Mutating a nanobody against a Pedobacter sorting domain

A phenylalanine offers its aromatic ring from a strand of the target, a T9SS type A sorting domain-containing protein from Pedobacter. To one side lies a loop with two leucines, and to the other a strand carrying valine, lysine and arginine. Every structure and change in binding described here comes from computation, not from measurement.

The target sequence is: MPEIKANIQPYKPSYMSIGGSGMFNTYSTIPKSATTANGKDKLLSIVKIYPNPVEDQLNIILSIGKDGTQTTIKIIDLLGNEVVTLANERLNAGEQTKSFTIPSRLNAGIYFLRVVAGSESQVKRISVL

The starting nanobody is: QWQLVESGGGLVQAGGSLRLSCTASGFISGINLTGWYRQTAGNEREWVASIFSDGAAVWADSVKGRFTISRDNAKNTVYLQMNSLKPEDTAVYYCAAAAPGVHYNSWGQGTPVTVSS

Modelled complex:
Amino acid sequence: MPEIKANIQPYKPSYMSIGGSGMFNTYSTIPKSATTANGKDKLLSIVKIYPNPVEDQLNIILSIGKDGTQTTIKIIDLLGNEVVTLANERLNAGEQTKSFTIPSRLNAGIYFLRVVAGSESQVKRISVL
Amino acid sequence: QWQLVESGGGLVQAGGSLRLSCTASGFISGINLTGWYRQTAGNEREWVASIFSDGAAVWADSVKGRFTISRDNAKNTVYLQMNSLKPEDTAVYYCAAAAPGVHYNSWGQGTPVTVSS
Repeated sequence: MPEIKANIQPYKPSYMSIGGSGMFNTYSTIPKSATTANGKDKLLSIVKIYPNPVEDQLNIILSIGKDGTQTTIKIIDLLGNEVVTLANERLNAGEQTKSFTIPSRLNAGIYFLRVVAGSESQVKRISVL
Repeated sequence: QWQLVESGGGLVQAGGSLRLSCTASGFISGINLTGWYRQTAGNEREWVASIFSDGAAVWADSVKGRFTISRDNAKNTVYLQMNSLKPEDTAVYYCAAAAPGVHYNSWGQGTPVTVSS
């Protein structure tokens, strides 16, 4: 188990745009705080990915355990190539829904959705139509 | 540049367990993803499970909850622990490793698994 802890000093305020790096945004009517007792061992949980298979719009529900967590979301092919970066932003604690357009250039097939949050990562299979 | 050897296959009754090994040798620096695949006669290889170099793992729905993938960096080995085996798991199992930015696909020779009912 890789348990390298990299605690970044939190005293720099984030003045970057709300929702991260421009092209990738989220829509949520009411963000829900999901910091719960069960988050004690997890900084990151991928709660749901839908639809799967996906044609053009992918929704990801994440639970983040700590405010200000640097988070990347990428699509990776079976050969390990990072074919799309969907998000690269700091996320606050709680459950969040992120929505993304899958680029039409991706061939149909099996891909990995990899989320890295701080020192933790999780990966899920997605099928692209 | 790298070579992969699969081992651990065999004959097992339904409900049983096997552990497959995928050992890499040669020039293995840069491998960041190792995957298990399986193939039955006349069909394309089917993805089973993969593990990234940081330990993040992912499984096909057909094996989730029954198979576990893990790695031992000191031995350059990735394991597929197969529990609650079913006859439909019968196949030749292959591993493959990948490195980012390099267009190559490296398969081992395969290790056959037979699950009898």

Numbering runs sequentially along each chain, without an antibody scheme. At the start, the target's phenylalanine, Phe112, is surrounded by the binder's Leu33 in CDR1, Trp47 in the framework, and Ser50, Phe52 and Val58 in CDR2. The binder's Asp54 and Asp61 form salt bridges with the target's Arg114 and Arg125, respectively. Each mutant is built on the best design so far, initially this one, and compared with it.

Mutating serine 50 to methionine makes for a far worse predicted binder. Ser50 rests against the target's Phe112, whereas the mutant cannot be placed on the target reliably. A long side chain may not fit beside the ring.

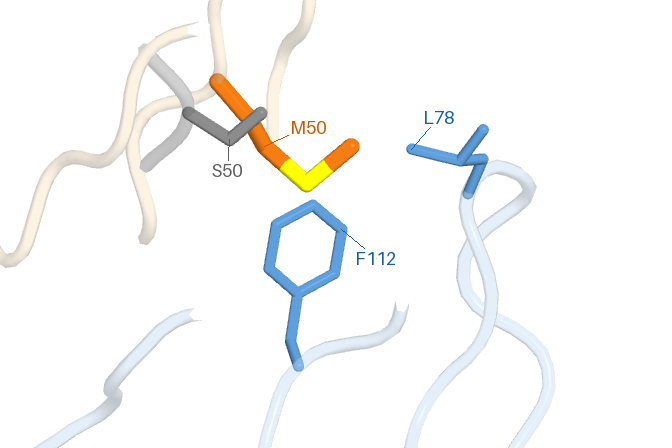
Serine 50 to methionine, with the old side chain gray, the new one orange, and the target's Leu78 and Phe112 blue. Dashes in these pictures mark polar contacts in a single prediction; some don't hold up in repeat predictions, and the text doesn't count them.

With valine 58 to isoleucine, the binder is a weaker predicted hit than the best design so far. Val58 lies against the target's Phe112, Val123, Lys124 and Arg125. Ile58 loses Arg125 and the binder adopts a different pose, perhaps to accommodate the extra carbon.

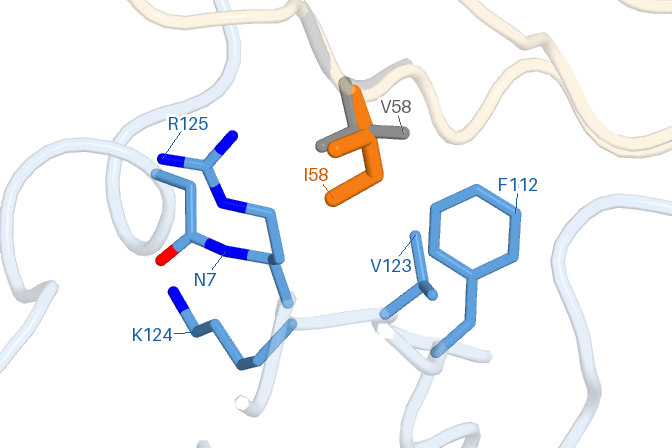
Valine 58 to isoleucine, with the target's Phe112, Val123, Lys124 and Arg125.

The model suggests that changing serine 50 to aspartate leaves affinity far lower than before. No dependable pose remains. The serine contacts the target's Phe112, and burying a negative charge against that nonpolar ring is probably costly.

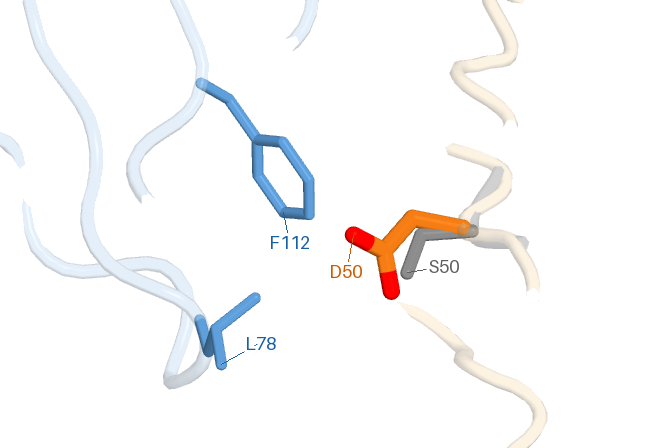
Serine 50 to aspartate, laid onto the earlier pose beside the target's Leu78 and Phe112.

Changing serine 50 to lysine makes for a worse binder in the prediction. Lys50 still meets the target's Phe112 and adds a hydrogen bond to the backbone of its Leu78, but in a different pose. A new bond need not repay the rearrangement that comes with it.

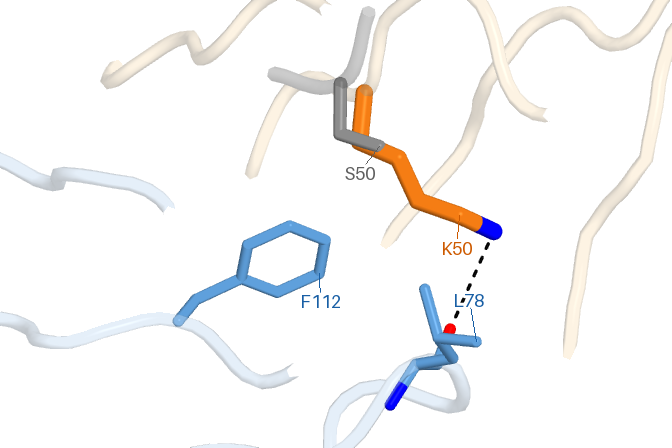
Serine 50 to lysine, with the target's Leu78 and Phe112.

The mutant taking aspartate 54 to asparagine, in CDR2, is computed to be a much weaker hit. Asp54 pairs with the target's Arg114 and hydrogen-bonds to its Ser121, while the mutant has no convincing placement. Asparagine is similar in shape but neutral, which points to the charge as important.

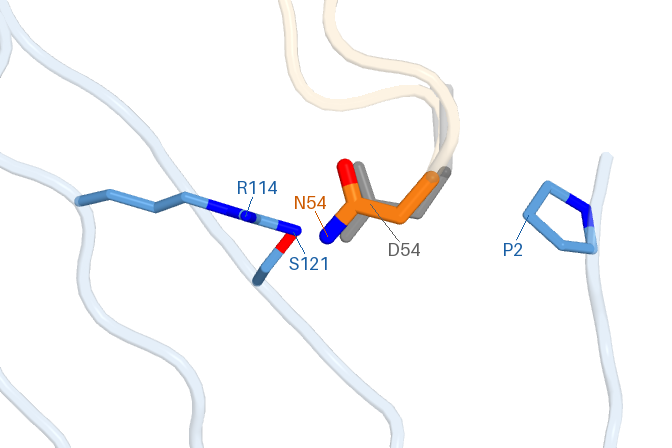
Aspartate 54 to asparagine, laid onto the earlier pose near the target's Arg114 and Ser121.

In CDR3, mutating alanine 98 to valine leaves modelled affinity about where it was. Either side chain touches the target's Leu79, although the pose shifts. The added bulk finds no new partner, and alanine stays.

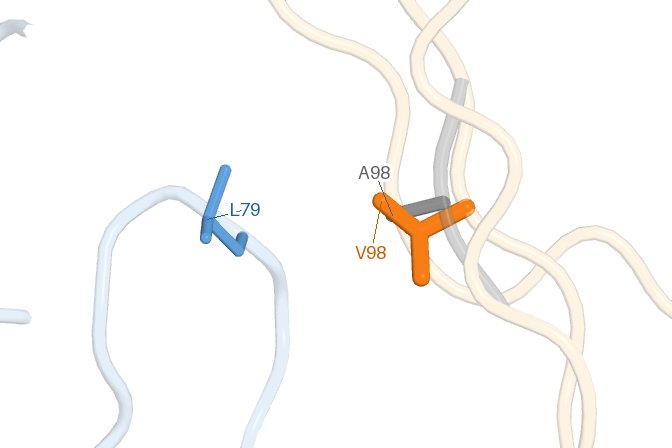
Alanine 98 to valine, with the target's Leu79.

In CDR1, changing asparagine 32 to tyrosine makes for a better predicted binder. Asn32 only grazes the target's Gly80, whereas Tyr32, in a shifted pose, lies against it and hydrogen-bonds to its backbone. Glycine leaves the backbone accessible, which plausibly suits a flat ring tipped with a hydroxyl. Tyr32 is carried forward.

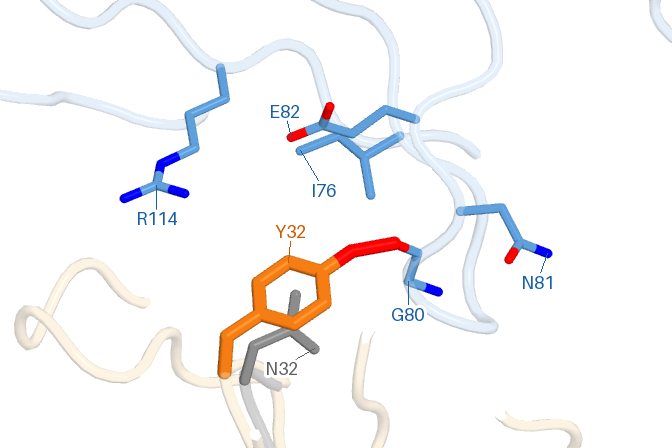
Asparagine 32 to tyrosine, with the target's Ile76, Gly80, Asn81, Glu82 and Arg114.

With valine 58 to threonine, the binder is expected to be a stronger hit than the best design so far. In that design, Val58 contacts the target's Phe112, Val123 and Arg125. As the pose shifts, Thr58 keeps these, reaches Lys124 and hydrogen-bonds to the Arg125 backbone. Threonine has nearly the shape of valine, so it may preserve the fit while offering the strand a polar partner. Thr58 is kept alongside Tyr32.

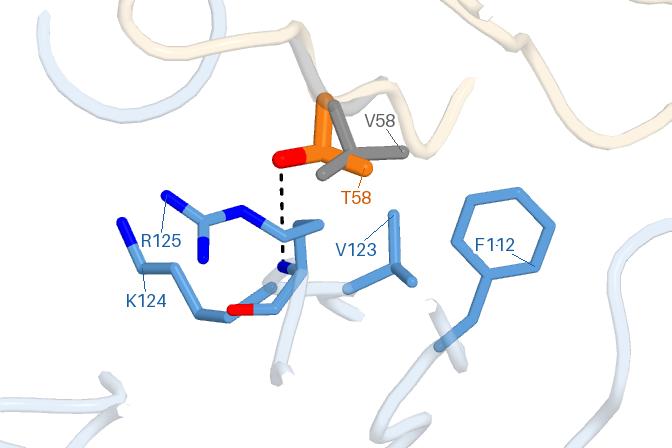
Valine 58 to threonine, with the target's Phe112, Val123, Lys124 and Arg125.

The model suggests that mutating phenylalanine 52 to lysine lowers affinity sharply. In CDR2, Phe52 covers the target's Ile76, Phe112, Arg114 and Val123, but with lysine no trustworthy pose emerges. Likely causes are the loss of the ring from a largely nonpolar patch and a new positive charge near Arg114.

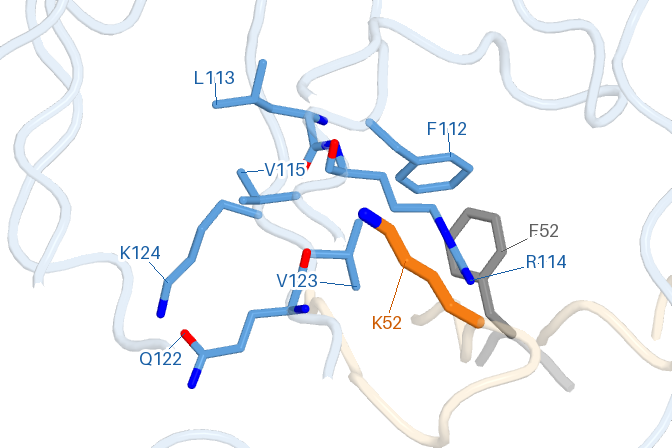
Phenylalanine 52 to lysine, laid onto the earlier pose near the target's Phe112, Arg114 and Val123.

Changing leucine 33 to isoleucine makes for a far worse computed binder. Both residues touch the target's Phe112, but the pose shifts. The binder's Tyr37 gains a hydrogen bond to the target's Leu78 backbone, while the binder's Ala56 and Thr58 lose contact with the target's Gln122 and Lys124, respectively. Moving a branch point may thus unsettle distant parts of an interface.

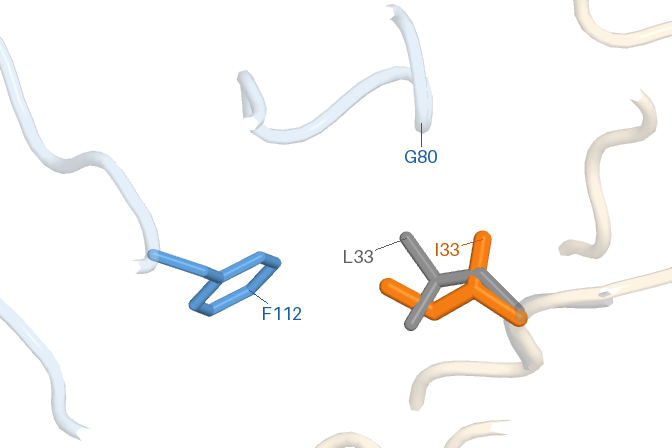
Leucine 33 to isoleucine, with the target's Gly80 and Phe112.

The mutant taking serine 50 to isoleucine is a weaker predicted hit. Ile50 keeps contact with the target's Phe112, but the binder shifts, its Leu33 and Phe52 come off that ring, and its Thr58 loses the bond to the target's Arg125. All the replacements so far are larger than serine, which suggests that space here is tight.

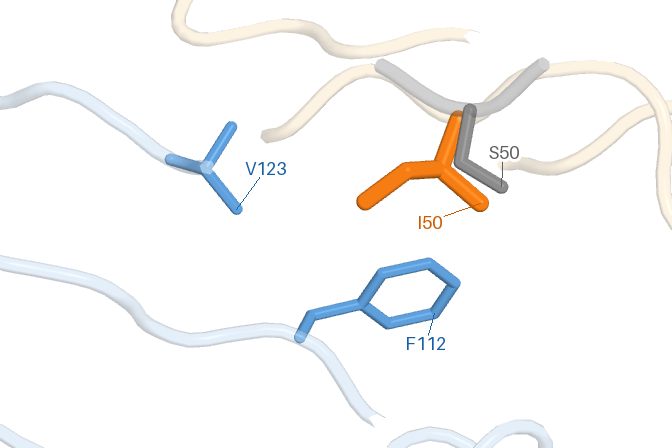
Serine 50 to isoleucine, with the target's Phe112 and Val123.

In CDR2, mutating alanine 57 to methionine leaves modelled affinity lower than before. Ala57 just brushes the target's Val123, while Met57 finds no lasting contact and the pose changes. The contacts alone do not explain the loss.

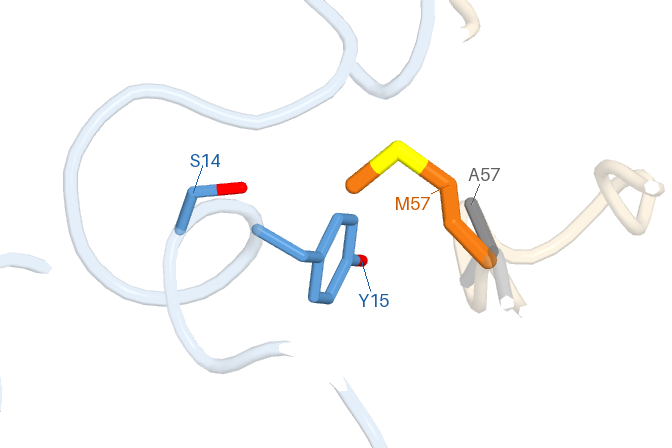
Alanine 57 to methionine, with the target's Ser14 and Tyr15.

Changing alanine 98 to arginine makes for a better binder in the prediction. In the best design so far, Ala98 scarcely reaches the target's Leu79 and Gly80. Arg98 hydrogen-bonds to the Leu79 backbone and to the target's Asn81, so its length and donor groups seem to suit this loop. The pose shifts, and the binder's Tyr32 trades its hydrogen bond to Gly80 for one to the target's Glu82. Arg98 is carried forward too.

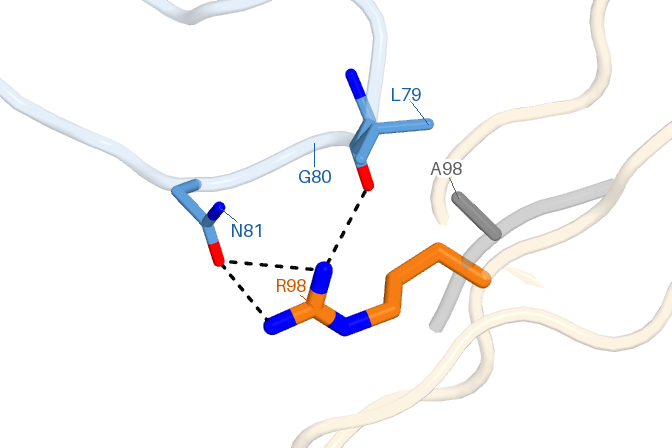
Alanine 98 to arginine, with the target's Leu79, Gly80 and Asn81.

With phenylalanine 52 to tryptophan, the binder is computed to be a far weaker hit. Trp52 meets the same target residues, Ile76, Phe112, Arg114 and Val123. However, the binder's Tyr32 lets go of the target's Gly80 and Glu82, and the binder's Ala56 leaves the target's Gln122. The larger ring probably keeps its place by displacing the rest of the binder.

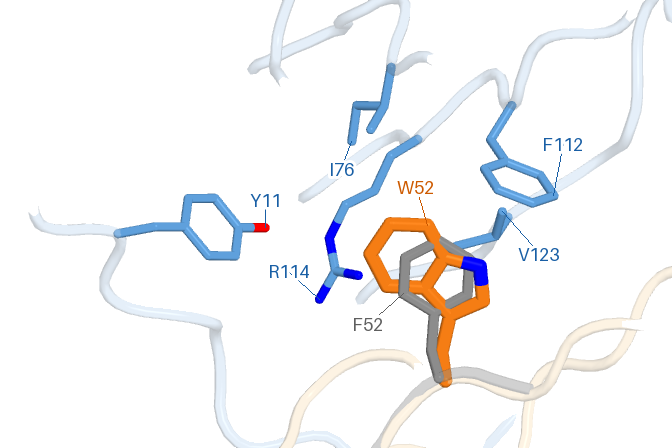
Phenylalanine 52 to tryptophan, with the target's Ile76, Phe112, Arg114 and Val123.

The model suggests that changing aspartate 54 to glutamate leaves affinity much lower. Glu54 retains the bonds to the target's Arg114 and Ser121 and adds packing against Ser121 and Val123. As the pose shifts, the binder's Arg98 settles against the target's Gly80, but the binder's Tyr32, Leu33 and Trp47 lose their packing with the target's Gly80, Phe112 and Ile110, respectively. Taken with the asparagine mutant, this implies that both length and charge matter.

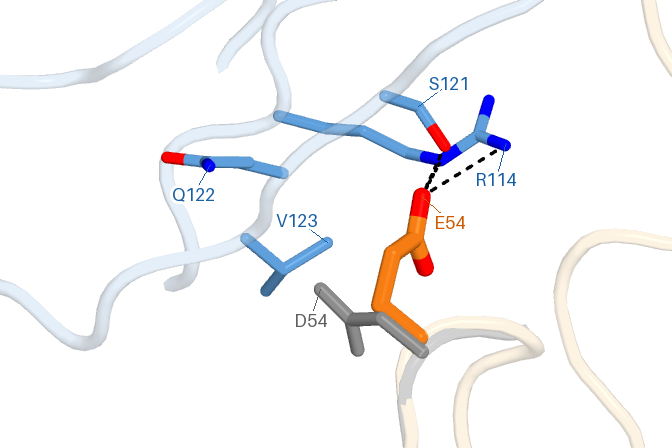
Aspartate 54 to glutamate, with the target's Arg114, Ser121, Gln122 and Val123.

Trimming leucine 33 to alanine makes for a far worse predicted binder. Leu33 leans on the target's Phe112, and without it the binder's placement becomes uncertain. A lone methyl group is probably too short to reach the ring.

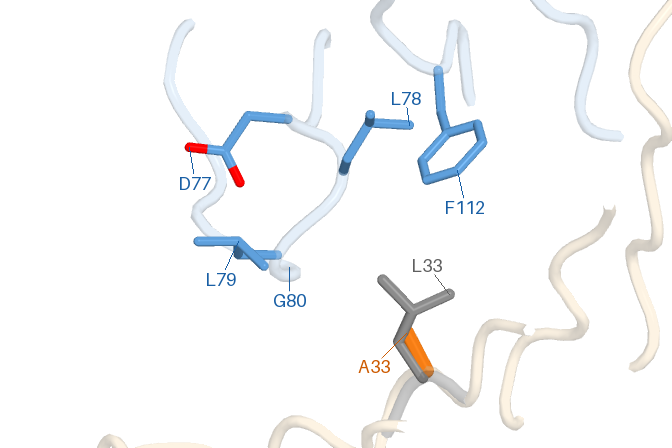
Leucine 33 to alanine, laid onto the earlier pose near the target's Leu78, Gly80 and Phe112.

The mutant taking alanine 57 to serine is predicted to be a comparable hit to the best design so far. Both small side chains only skim the target's Val123, and the hydroxyl gains no partner on the target. Alanine stays.

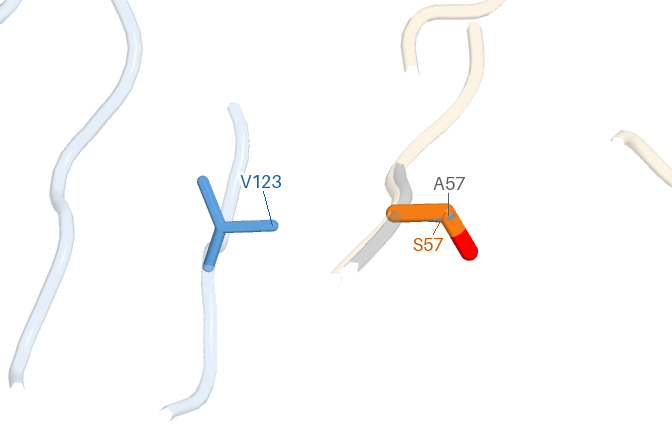
Alanine 57 to serine, with the target's Val123.

Mutating leucine 33 to isoleucine, now with Arg98 present, leaves modelled affinity lower than before. Contact with the target's Phe112 persists in a shifted pose, so the contacts offer no clear explanation, though leucine's shape may fit better.

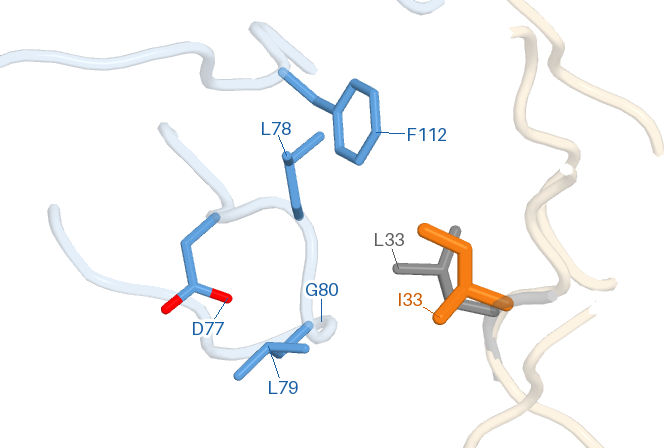
Leucine 33 to isoleucine, with the target's Asp77, Leu78, Leu79, Gly80 and Phe112.

The best design overall combines asparagine 32 to tyrosine, valine 58 to threonine and alanine 98 to arginine. It is predicted to bind far better than the start, and its interface is modelled with confidence.

Its sequence is: QWQLVESGGGLVQAGGSLRLSCTASGFISGIYLTGWYRQTAGNEREWVASIFSDGAATWADSVKGRFTISRDNAKNTVYLQMNSLKPEDTAVYYCAARAPGVHYNSWGQGTPVTVSS

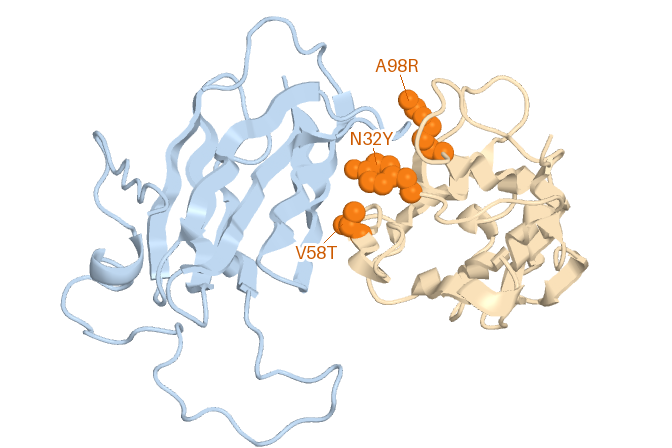
The whole final complex, with the target pale blue, the binder pale orange and the side chains that differ from the start as orange spheres.

Against this target, the predictions favor a close fit around its Phe112, built from the binder's Leu33, Trp47, Ser50, Phe52 and Thr58. That means leucine's shape at 33, a small side chain at 50, a phenyl ring at 52 and a compact polar residue at 58, although the backbone hydrogen bond of Thr58 is absent from the final model. They favor a short acid at 54 facing the target's Arg114, and long side chains that can hydrogen-bond at 32 and 98, facing the target's loop from Leu79 to Glu82. The binder's Trp47 and Asp61 also make contacts in the final model, but no mutant tests them.

The predictions argue against extra bulk at binder positions 50, 52, 57 and 58, charge at 50, lysine at 52, a neutral or longer residue at 54, and a shorter or differently branched one at 33. They tend to reward mutations that leave the fit around the ring intact and add hydrogen bonds at its edges.